# Mutations in a minibinder against a DUF4276 family protein

The target was a DUF4276 family protein from Sphingobacteriaceae. Its site consisted of a helix bearing both charged and nonpolar side chains, together with a neighbouring strand and loop.

Target sequence: MIKVGLVGEDPNDTSAIKNLLEKRYKDRVLFKPLVKGIKGHQLDSPKIKKSLPIEFEDQECKFIVYIRDLDAFKSQEDKLQAKRQWFKDLDELVNNAGILLLNIWELEALIFGDIETFNKIHSIDHKFKSDPMKVKDPKGELKRITSKSKKRFHESHCPEIFKQLDIDKIEAKCSCFKDFIVEFDEKLKN

Starting binder, 65 residues in three helices: QEEEDARLERFLALFETPEEKAFLRRYRARRRSARRLAASGDEEGEEELERLRDEFWRFLLENLP

Predicted structure:
């Protein structure tokens, strides 16, 4: 059983990704959230620099998966580099063997990779044939398409939604997630 | 014991004030005892490890900028 640390902007994001990955990896990987109680803006604070090395060693993790929203598209190079630098600055405090899962725009974009499951959960019949990685404001779009449903979308639903999503469909349709999976699978072989 | 002592020295270097360092020493000692109980299959040891982790995070959140 390989122990893999999780660091994210908030418990909502970390729990959602953990629930999705467990559908494929629960028999090989034990996922360990490392930064307990940290809010998103605190990821840049001295608190994480002091806690992360201690938590990483205490939880006996082999490496860390860092989960962050880009809040932009990949073509916005300055924003991309800022998030990559954040990743590098944190991972050098442990073992430089970590992986960045950088959500294009935000976490909720992944839901568009399996819109059929989302439809069932929220009692809607939305048709989506486009590229999930090109959806601007995915959170807002999910709220818009469920606005007239009795089961409206709220971001706090993401952990439970992600537990139900088809990870194969997400990987096939969401290039940022596909890129992460390729790297993650390679890391697990070593 | 030697690995834990080396670990403690590395971790102490991350902190600046005597109060922070005293907390970390106490936390590490209590954690070491709880880990021995958990390794023997003692359910109380696992529960103590969780409590100590919560105390560690509470201390960080309350005492650092």
């Amino acid at each position: 059983m390989i122990k893999v640390g999780l660091v994210g902007e908030d418990p909502n994001d970390t729990s959602a990704i953990k629930n999705l990955l467990e559908k494929r990896y629960k028999d090989r990987v034990l996922f360990k959230p490392l930064v307990k109680g940290i809010k998103g803006h605190q990821l840049d604070s001295p608190k994480i620099k002091k806690s992360l090395p201690i938590e990483f060693e205490d939880q006996e993790c082999k490496f860390i998966v860092y989960i962050r929203d880009l809040d932009a598209f990949k073509s916005q190079e300055d924003k991309l580099q800022a998030k990559r630098q954040w990743f590098k600055d944190l991972d050098e405090l442990v073992n430089n063997a970590g992986i960045l899962l950088l959500n294009i725009w935000e976490l909720e974009a992944l839901i568009f990779g399996d819109i059929e499951t989302f439809n069932k959960i929220h009692s809607i019949d939305h048709k989506f044939k486009s590229d999930p990685m090109k959806v601007k404001d995915p959170k807002g779009e999910l709220k818009r398409i469920t606005s007239k449903s009795k089961k409206r979308f709220h971001e706090s639903h993401c952990p439970e939604i992600f537990k139900q999503l088809d990870i194969d469909k997400i990987e096939a349709k969401c290039s940022c997630f596909k890129d992460f999976i390729v790297e993650f699978d390679e890391k697990l072989k070593n | 014991q030697e690995e834990e002592d080396a670990r403690l020295e590395r971790f102490l270097a991350l902190f600046e004030t005597p109060e922070e360092k005293a907390f970390l020493r106490r936390y590490r000692a209590r954690r070491r005892s709880a880990r021995r109980l958990a390794a023997s299959g003692d359910e109380e040891g696992e529960e103590e490890l969780e409590r100590l982790r919560d105390e560690f995070w509470r201390f960080l959140l309350e005492n650092l900028p």

All structures and outcomes here were computed, and none was measured in an assay. Each mutant was compared with the reference, meaning the best design up to that point. Residues belong to the binder unless marked as the target's.

## Leu64 to Ile

With Leu64 changed to Ile, predicted binding got better. In the binder's C-terminal tail, leucine had rested against target Lys47 and made a backbone hydrogen bond to it. Isoleucine kept both interactions and also reached target Pro46 and Lys50. Its branched shape probably fitted better against the proline ring and the lysines' hydrocarbon stems. This mutant became the reference.

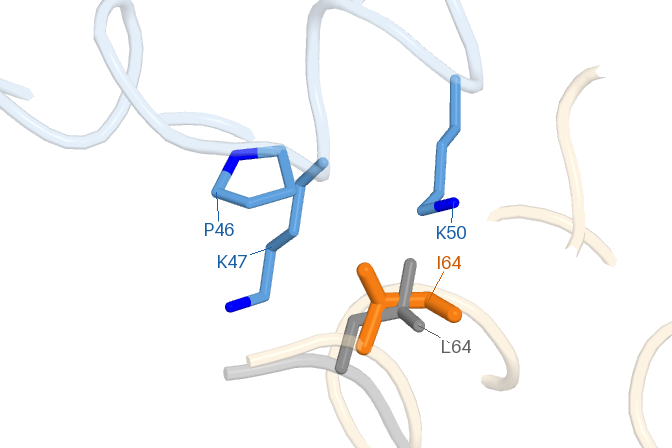
Leu64 to Ile, with the old side chain in gray, the new one in orange, and target Pro46, Lys47 and Lys50 in blue. Throughout, dashed lines are the polar contacts of just the one model drawn; the text counts only contacts that most of the models share.

## Arg28 to Lys, Arg53 to Lys and Leu60 to Asn

Our calculations indicated that Arg28 to Lys, Arg53 to Lys and Leu60 to Asn together disfavored complex formation. On helix 2, Lys28 preserved the salt bridge to target Asp58. On helix 3, Arg53 had bonded to the backbone of target Pro33 and paired with target Glu55, whereas lysine only grazed target Gln59. Asn60 replaced nonpolar contact with target Ser51 by hydrogen bonds to that serine and target Glu55. Either helix 3 change could have been costly, but their effects were not separated.

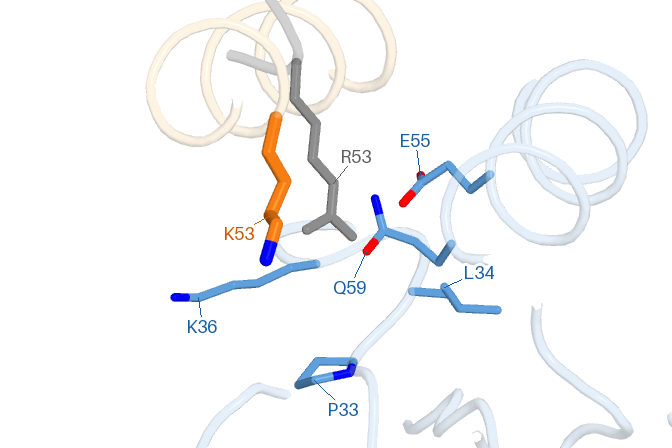
Arg53 to Lys beside target Pro33, Lys36, Glu55 and Gln59.

## Leu14 to Tyr

The predicted effect of Leu14 to Tyr on affinity was detrimental. From helix 1, leucine had nestled among target Lys50, Pro53 and Ile54. Tyrosine still met the first two, but lost target Ile54 and the backbone hydrogen bond to target Lys50, suggesting that the ring fitted this spot less well.

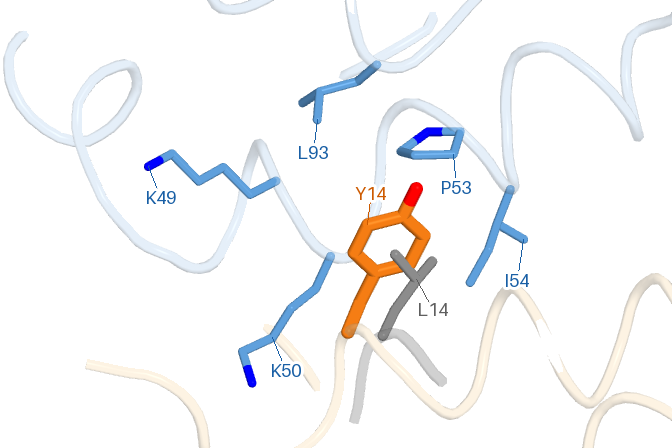
Leu14 to Tyr near target Lys50, Pro53 and Ile54.

## Phe15 to Trp, Leu24 to Asp and Glu50 to Pro

Introducing Phe15 to Trp, Leu24 to Asp and Glu50 to Pro greatly decreased predicted affinity. Phe15, in the loop after helix 1, had covered target Lys50 and Ile54, while Leu24 and Glu50 only brushed target Ile54 and Lys36, respectively. The mutant could not be placed reliably on the target. A larger ring, a charge near a nonpolar patch and a proline inside helix 3 were all plausible causes.

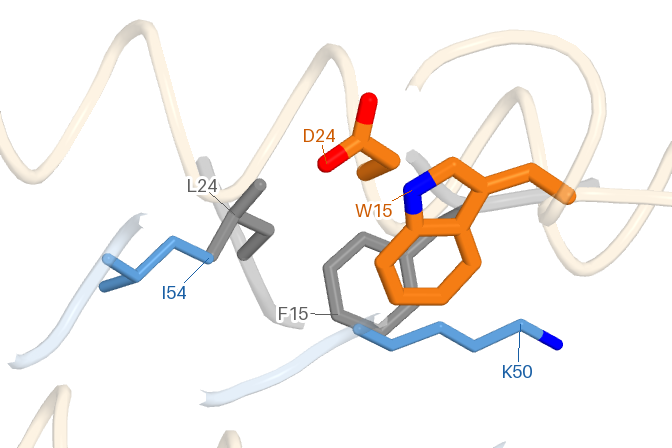
Phe15 to Trp and Leu24 to Asp, with target Lys50 and Ile54.

## Phe15 to Ile

Phe15 to Ile was computed to be strongly unfavorable for binding. No trustworthy complex emerged, so the new contacts were unknown. Since isoleucine is also hydrophobic, the reach and flat face of phenylalanine probably mattered for covering target Lys50 and Ile54.

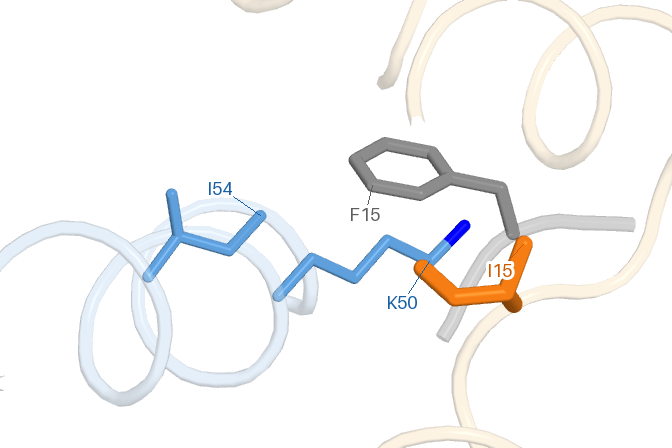
Phe15 to Ile next to target Lys50 and Ile54.

## Leu14 to Glu, Arg31 to His and Arg53 to His

Against the reference, the mutant combining Leu14 to Glu, Arg31 to His and Arg53 to His lost heavily on predicted affinity, and its position on the target was uncertain. It put a charge where leucine had met target Pro53 and Ile54, and removed the arginines that paired with target Asp58 and Glu55. Histidine, shorter and mostly neutral, was unlikely to replace those salt bridges. No single mutation could be blamed.

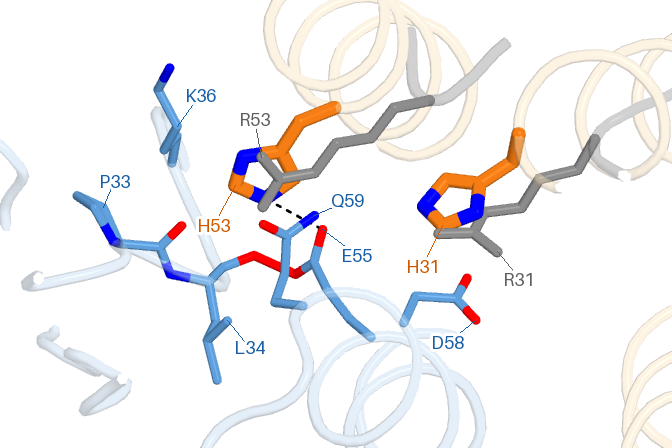
Arg53 to His and Arg31 to His, with target Pro33, Lys36, Glu55 and Asp58.

## Arg53 to Glu

When it came to Arg53 to Glu, predicted binding got far worse, with no dependable placement of the binder. Arginine had linked three parts of the target: Pro33 in the strand, Lys36 in the loop and Glu55 in the helix. Glutamate cannot donate the hydrogen bond to the target backbone and would probably repel target Glu55.

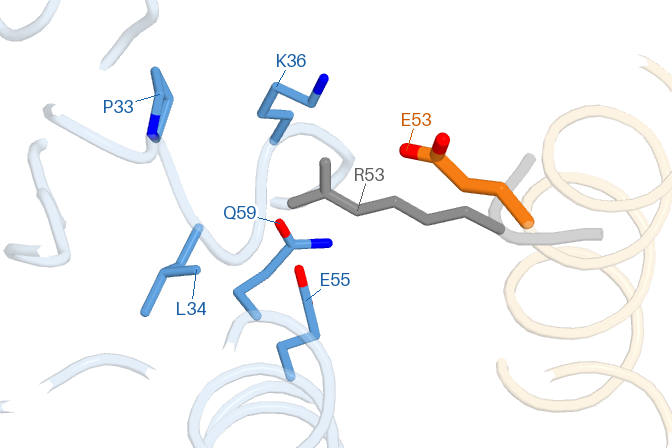
Arg53 to Glu among target Pro33, Lys36 and Glu55.

## Arg31 to His

Our calculations indicated that Arg31 to His alone was roughly neutral toward complex formation, and it was not carried forward. On helix 2, histidine stayed against target Asp58 but gave up arginine's salt bridge and its hydrogen bond to that residue's backbone. Those bonds thus seemed dispensable, which pointed to positions 14 and 53 in the earlier triple mutant.

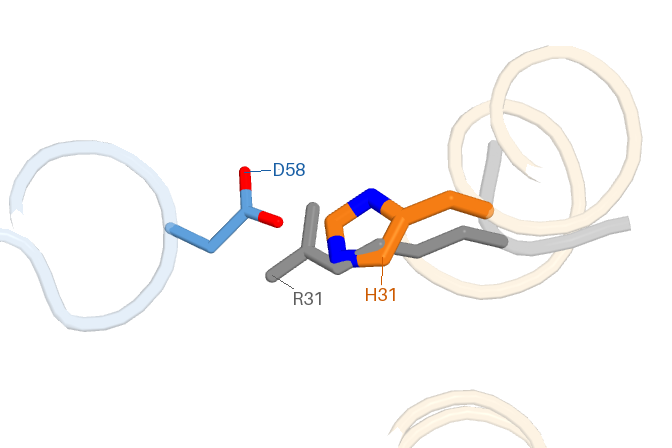
Arg31 to His beside target Asp58.

## Pro65 to Met

The expected effect of Pro65 to Met on affinity was detrimental. The terminal proline had made a backbone hydrogen bond to target Lys47. Methionine found no lasting partner, and Ile64 lost its own bond to that lysine. Proline's rigidity may have held the tail in position.

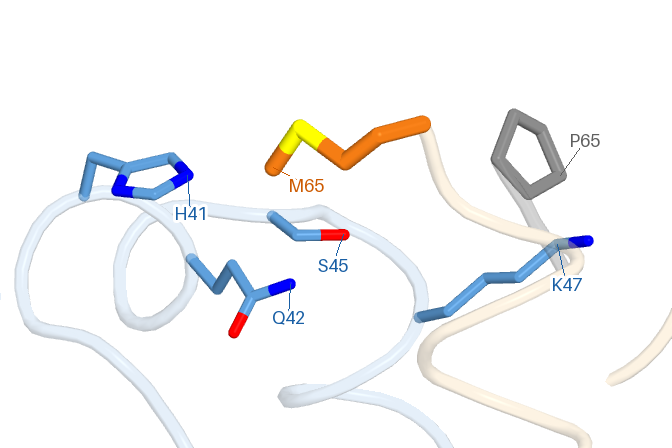
Pro65 to Met near target His41, Gln42, Ser45 and Lys47.

## Arg10 to Tyr

Introducing Arg10 to Tyr left predicted affinity about unchanged, so the reference stood. Helix 1 lost a salt bridge to target Glu57, and tyrosine only skimmed target Pro53 and Leu93. Shifts elsewhere may have compensated: Arg28 paired with target Glu57, Tyr27 bonded to target Asp58, and Leu24 took over from Leu14 against target Ile54.

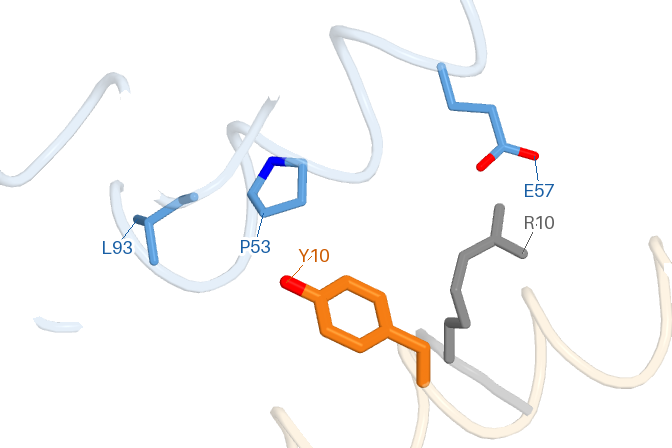
Arg10 to Tyr with target Pro53, Glu57 and Leu93.

## Leu14 to Gln

Leu14 to Gln was modelled as unfavorable for binding. Glutamine retained the backbone hydrogen bond to target Lys50 but none of leucine's packing against target Lys50, Pro53 and Ile54. Together with the tyrosine result, this suggested a preference for a medium-sized nonpolar side chain.

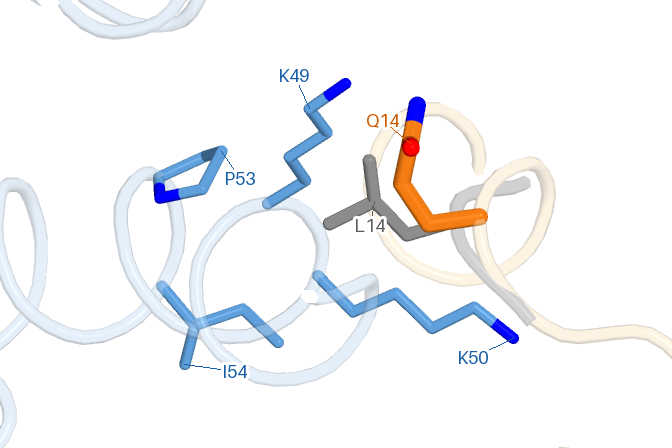
Leu14 to Gln near target Lys49, Lys50, Pro53 and Ile54.

## Leu60 to Ile

Against the reference, the Leu60 to Ile mutant won on predicted affinity. Isoleucine kept the helix 3 contact with target Ser51 and added target Lys47, to which Leu61 also gained a backbone hydrogen bond. This closer fit apparently outweighed the loss of Leu14's packing against target Lys50. The mutant, carrying Ile60 and Ile64, became the reference.

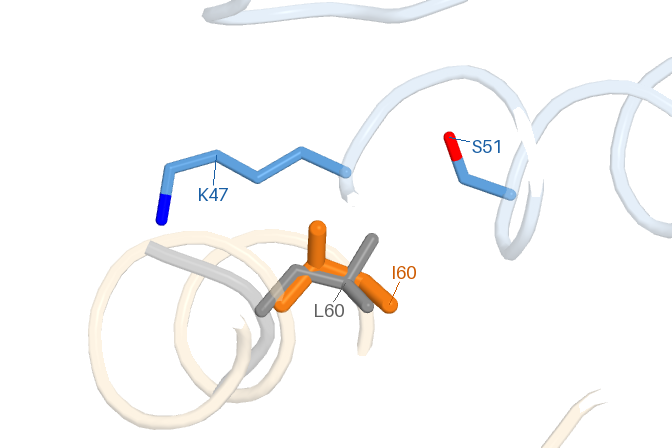
Leu60 to Ile beside target Lys47 and Ser51.

## Arg7 to Tyr, Phe11 to Leu and Phe56 to Ala

With Arg7 to Tyr, Phe11 to Leu and Phe56 to Ala, predicted binding got much worse, and the modelled arrangement was unreliable. Arg7 had paired with target Glu57, while Phe11 on helix 1 and Phe56 on helix 3 had converged on target Ile54. Removing both rings probably hollowed out the nonpolar centre of the interface, although each mutation's share was unknown.

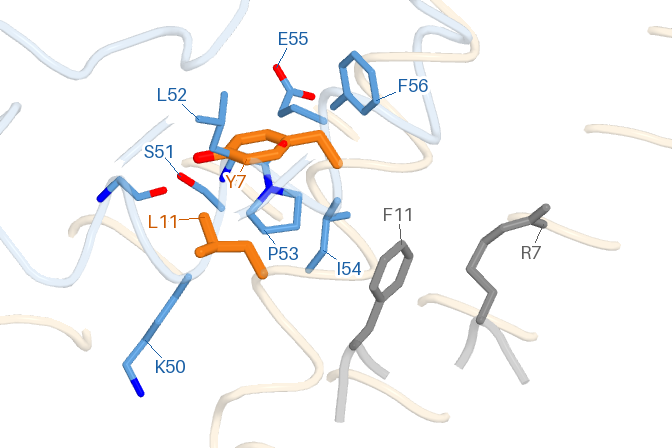
Arg7 to Tyr and Phe11 to Leu, with the mutant overlaid on the reference pose near target Pro53, Ile54 and Glu55.

## Leu24 to Val, Arg35 to Glu and Asn63 to Arg

Our calculations indicated that Leu24 to Val, Arg35 to Glu and Asn63 to Arg together favored complex formation, and all three entered the reference. Their own contacts did not explain the gain. On helix 2, Val24 touched target Ile54 as lightly as leucine had, and Glu35 gave up a salt bridge to target Glu60 to sit near the like-charged target Asp58. Position 63 on helix 3 had no stable partner before or after.

The benefit may have been indirect. Phe11 reached target Pro53, Glu16 paired with target Lys50, and Tyr27 bonded to target Asp58, although other contacts disappeared, including those of Arg10 with target Glu57 and Leu14 with target Ile54.

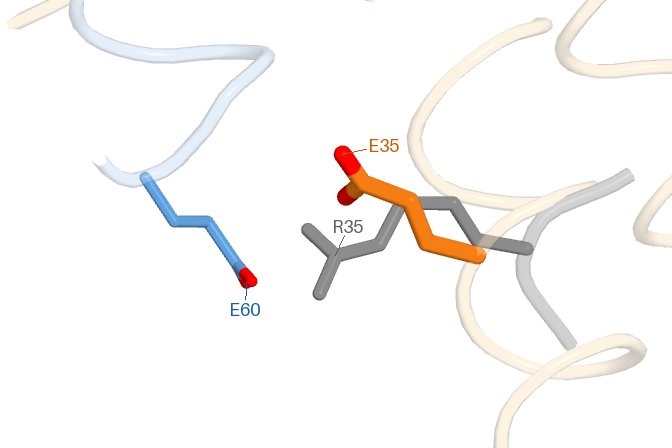
Arg35 to Glu beside target Glu60.

## Leu61 to Ala

The predicted effect of Leu61 to Ala on affinity was severely detrimental. Near the end of helix 3, leucine had lain against target Gly37 and made a backbone hydrogen bond to target Lys47. Alanine's backbone bonded to target Gln42 instead, and the binder shifted, drawing Phe11 and Leu14 off target Pro53. Leucine's bulk probably seated the helix against the target loop, where glycine leaves room.

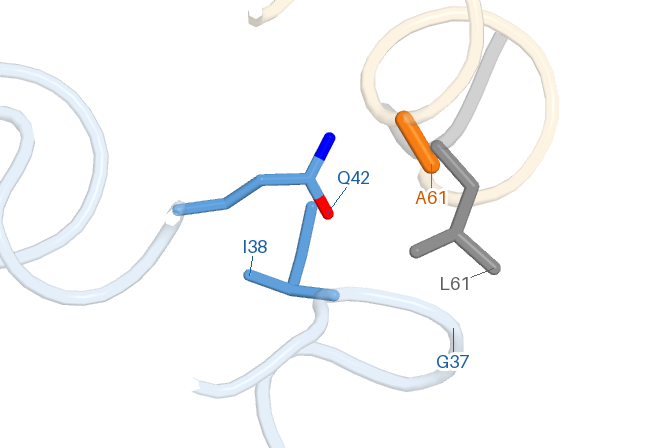
Leu61 to Ala near target Gly37, Ile38 and Gln42, with the reference binder overlaid on the mutant's pose.

## Arg53 to Glu in the updated reference

Introducing Arg53 to Glu into the updated reference sharply decreased predicted affinity. The contacts with target Pro33, Lys36 and Glu55 vanished, and glutamate formed no stable replacement. The binder moved, separating Phe11 from target Pro53 and Phe15 from target Lys50. A large loss in two backgrounds suggested that this arginine anchored the binder's orientation.

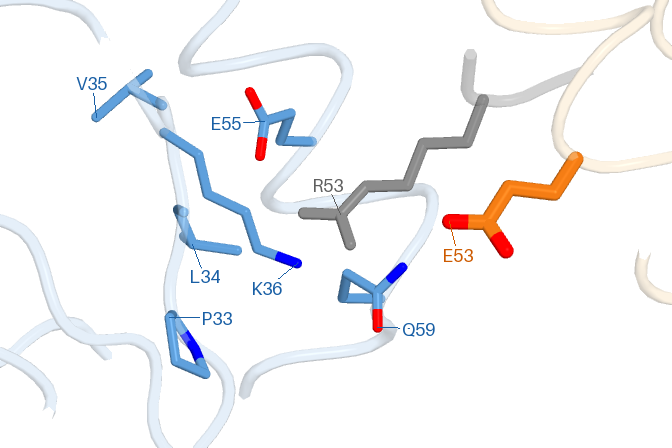
Arg53 to Glu with target Pro33, Val35, Lys36 and Glu55.

## The final design and the target's preferences

The best design carried Leu24 to Val, Arg35 to Glu, Leu60 to Ile, Asn63 to Arg and Leu64 to Ile. Its predicted binding was far better than that of the starting design, and its interface was modelled with confidence.

Final sequence: QEEEDARLERFLALFETPEEKAFVRRYRARRRSAERLAASGDEEGEEELERLRDEFWRFILERIP

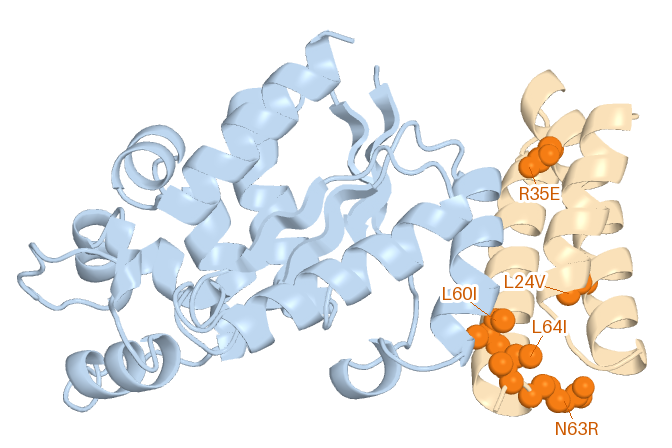
The whole final complex, with the target in pale blue, the binder in pale orange and the side chains that differ from the start as orange spheres.

The predictions favored a nonpolar cover over target Lys50, Pro53 and Ile54, with leucine at binder position 14 and phenylalanine at 15. Phe11 and Phe56 completed it, though neither was mutated alone. Toward the C-terminus, they favored isoleucine at 60 and 64 around target Lys47, leucine at 61 against target Gly37, and proline at 65. Trp57 spanned the target's loop and helix but was never varied.

Among charged residues, the clearest preference was for Arg53, joining target Glu55 to the backbone of target Pro33. The salt bridges from positions 10, 31 and 35 appeared expendable. The predictions argued against reversing the charge at 53, shrinking Leu61, exchanging the ring at 15 for a branched side chain, or putting a polar or bulky residue at 14.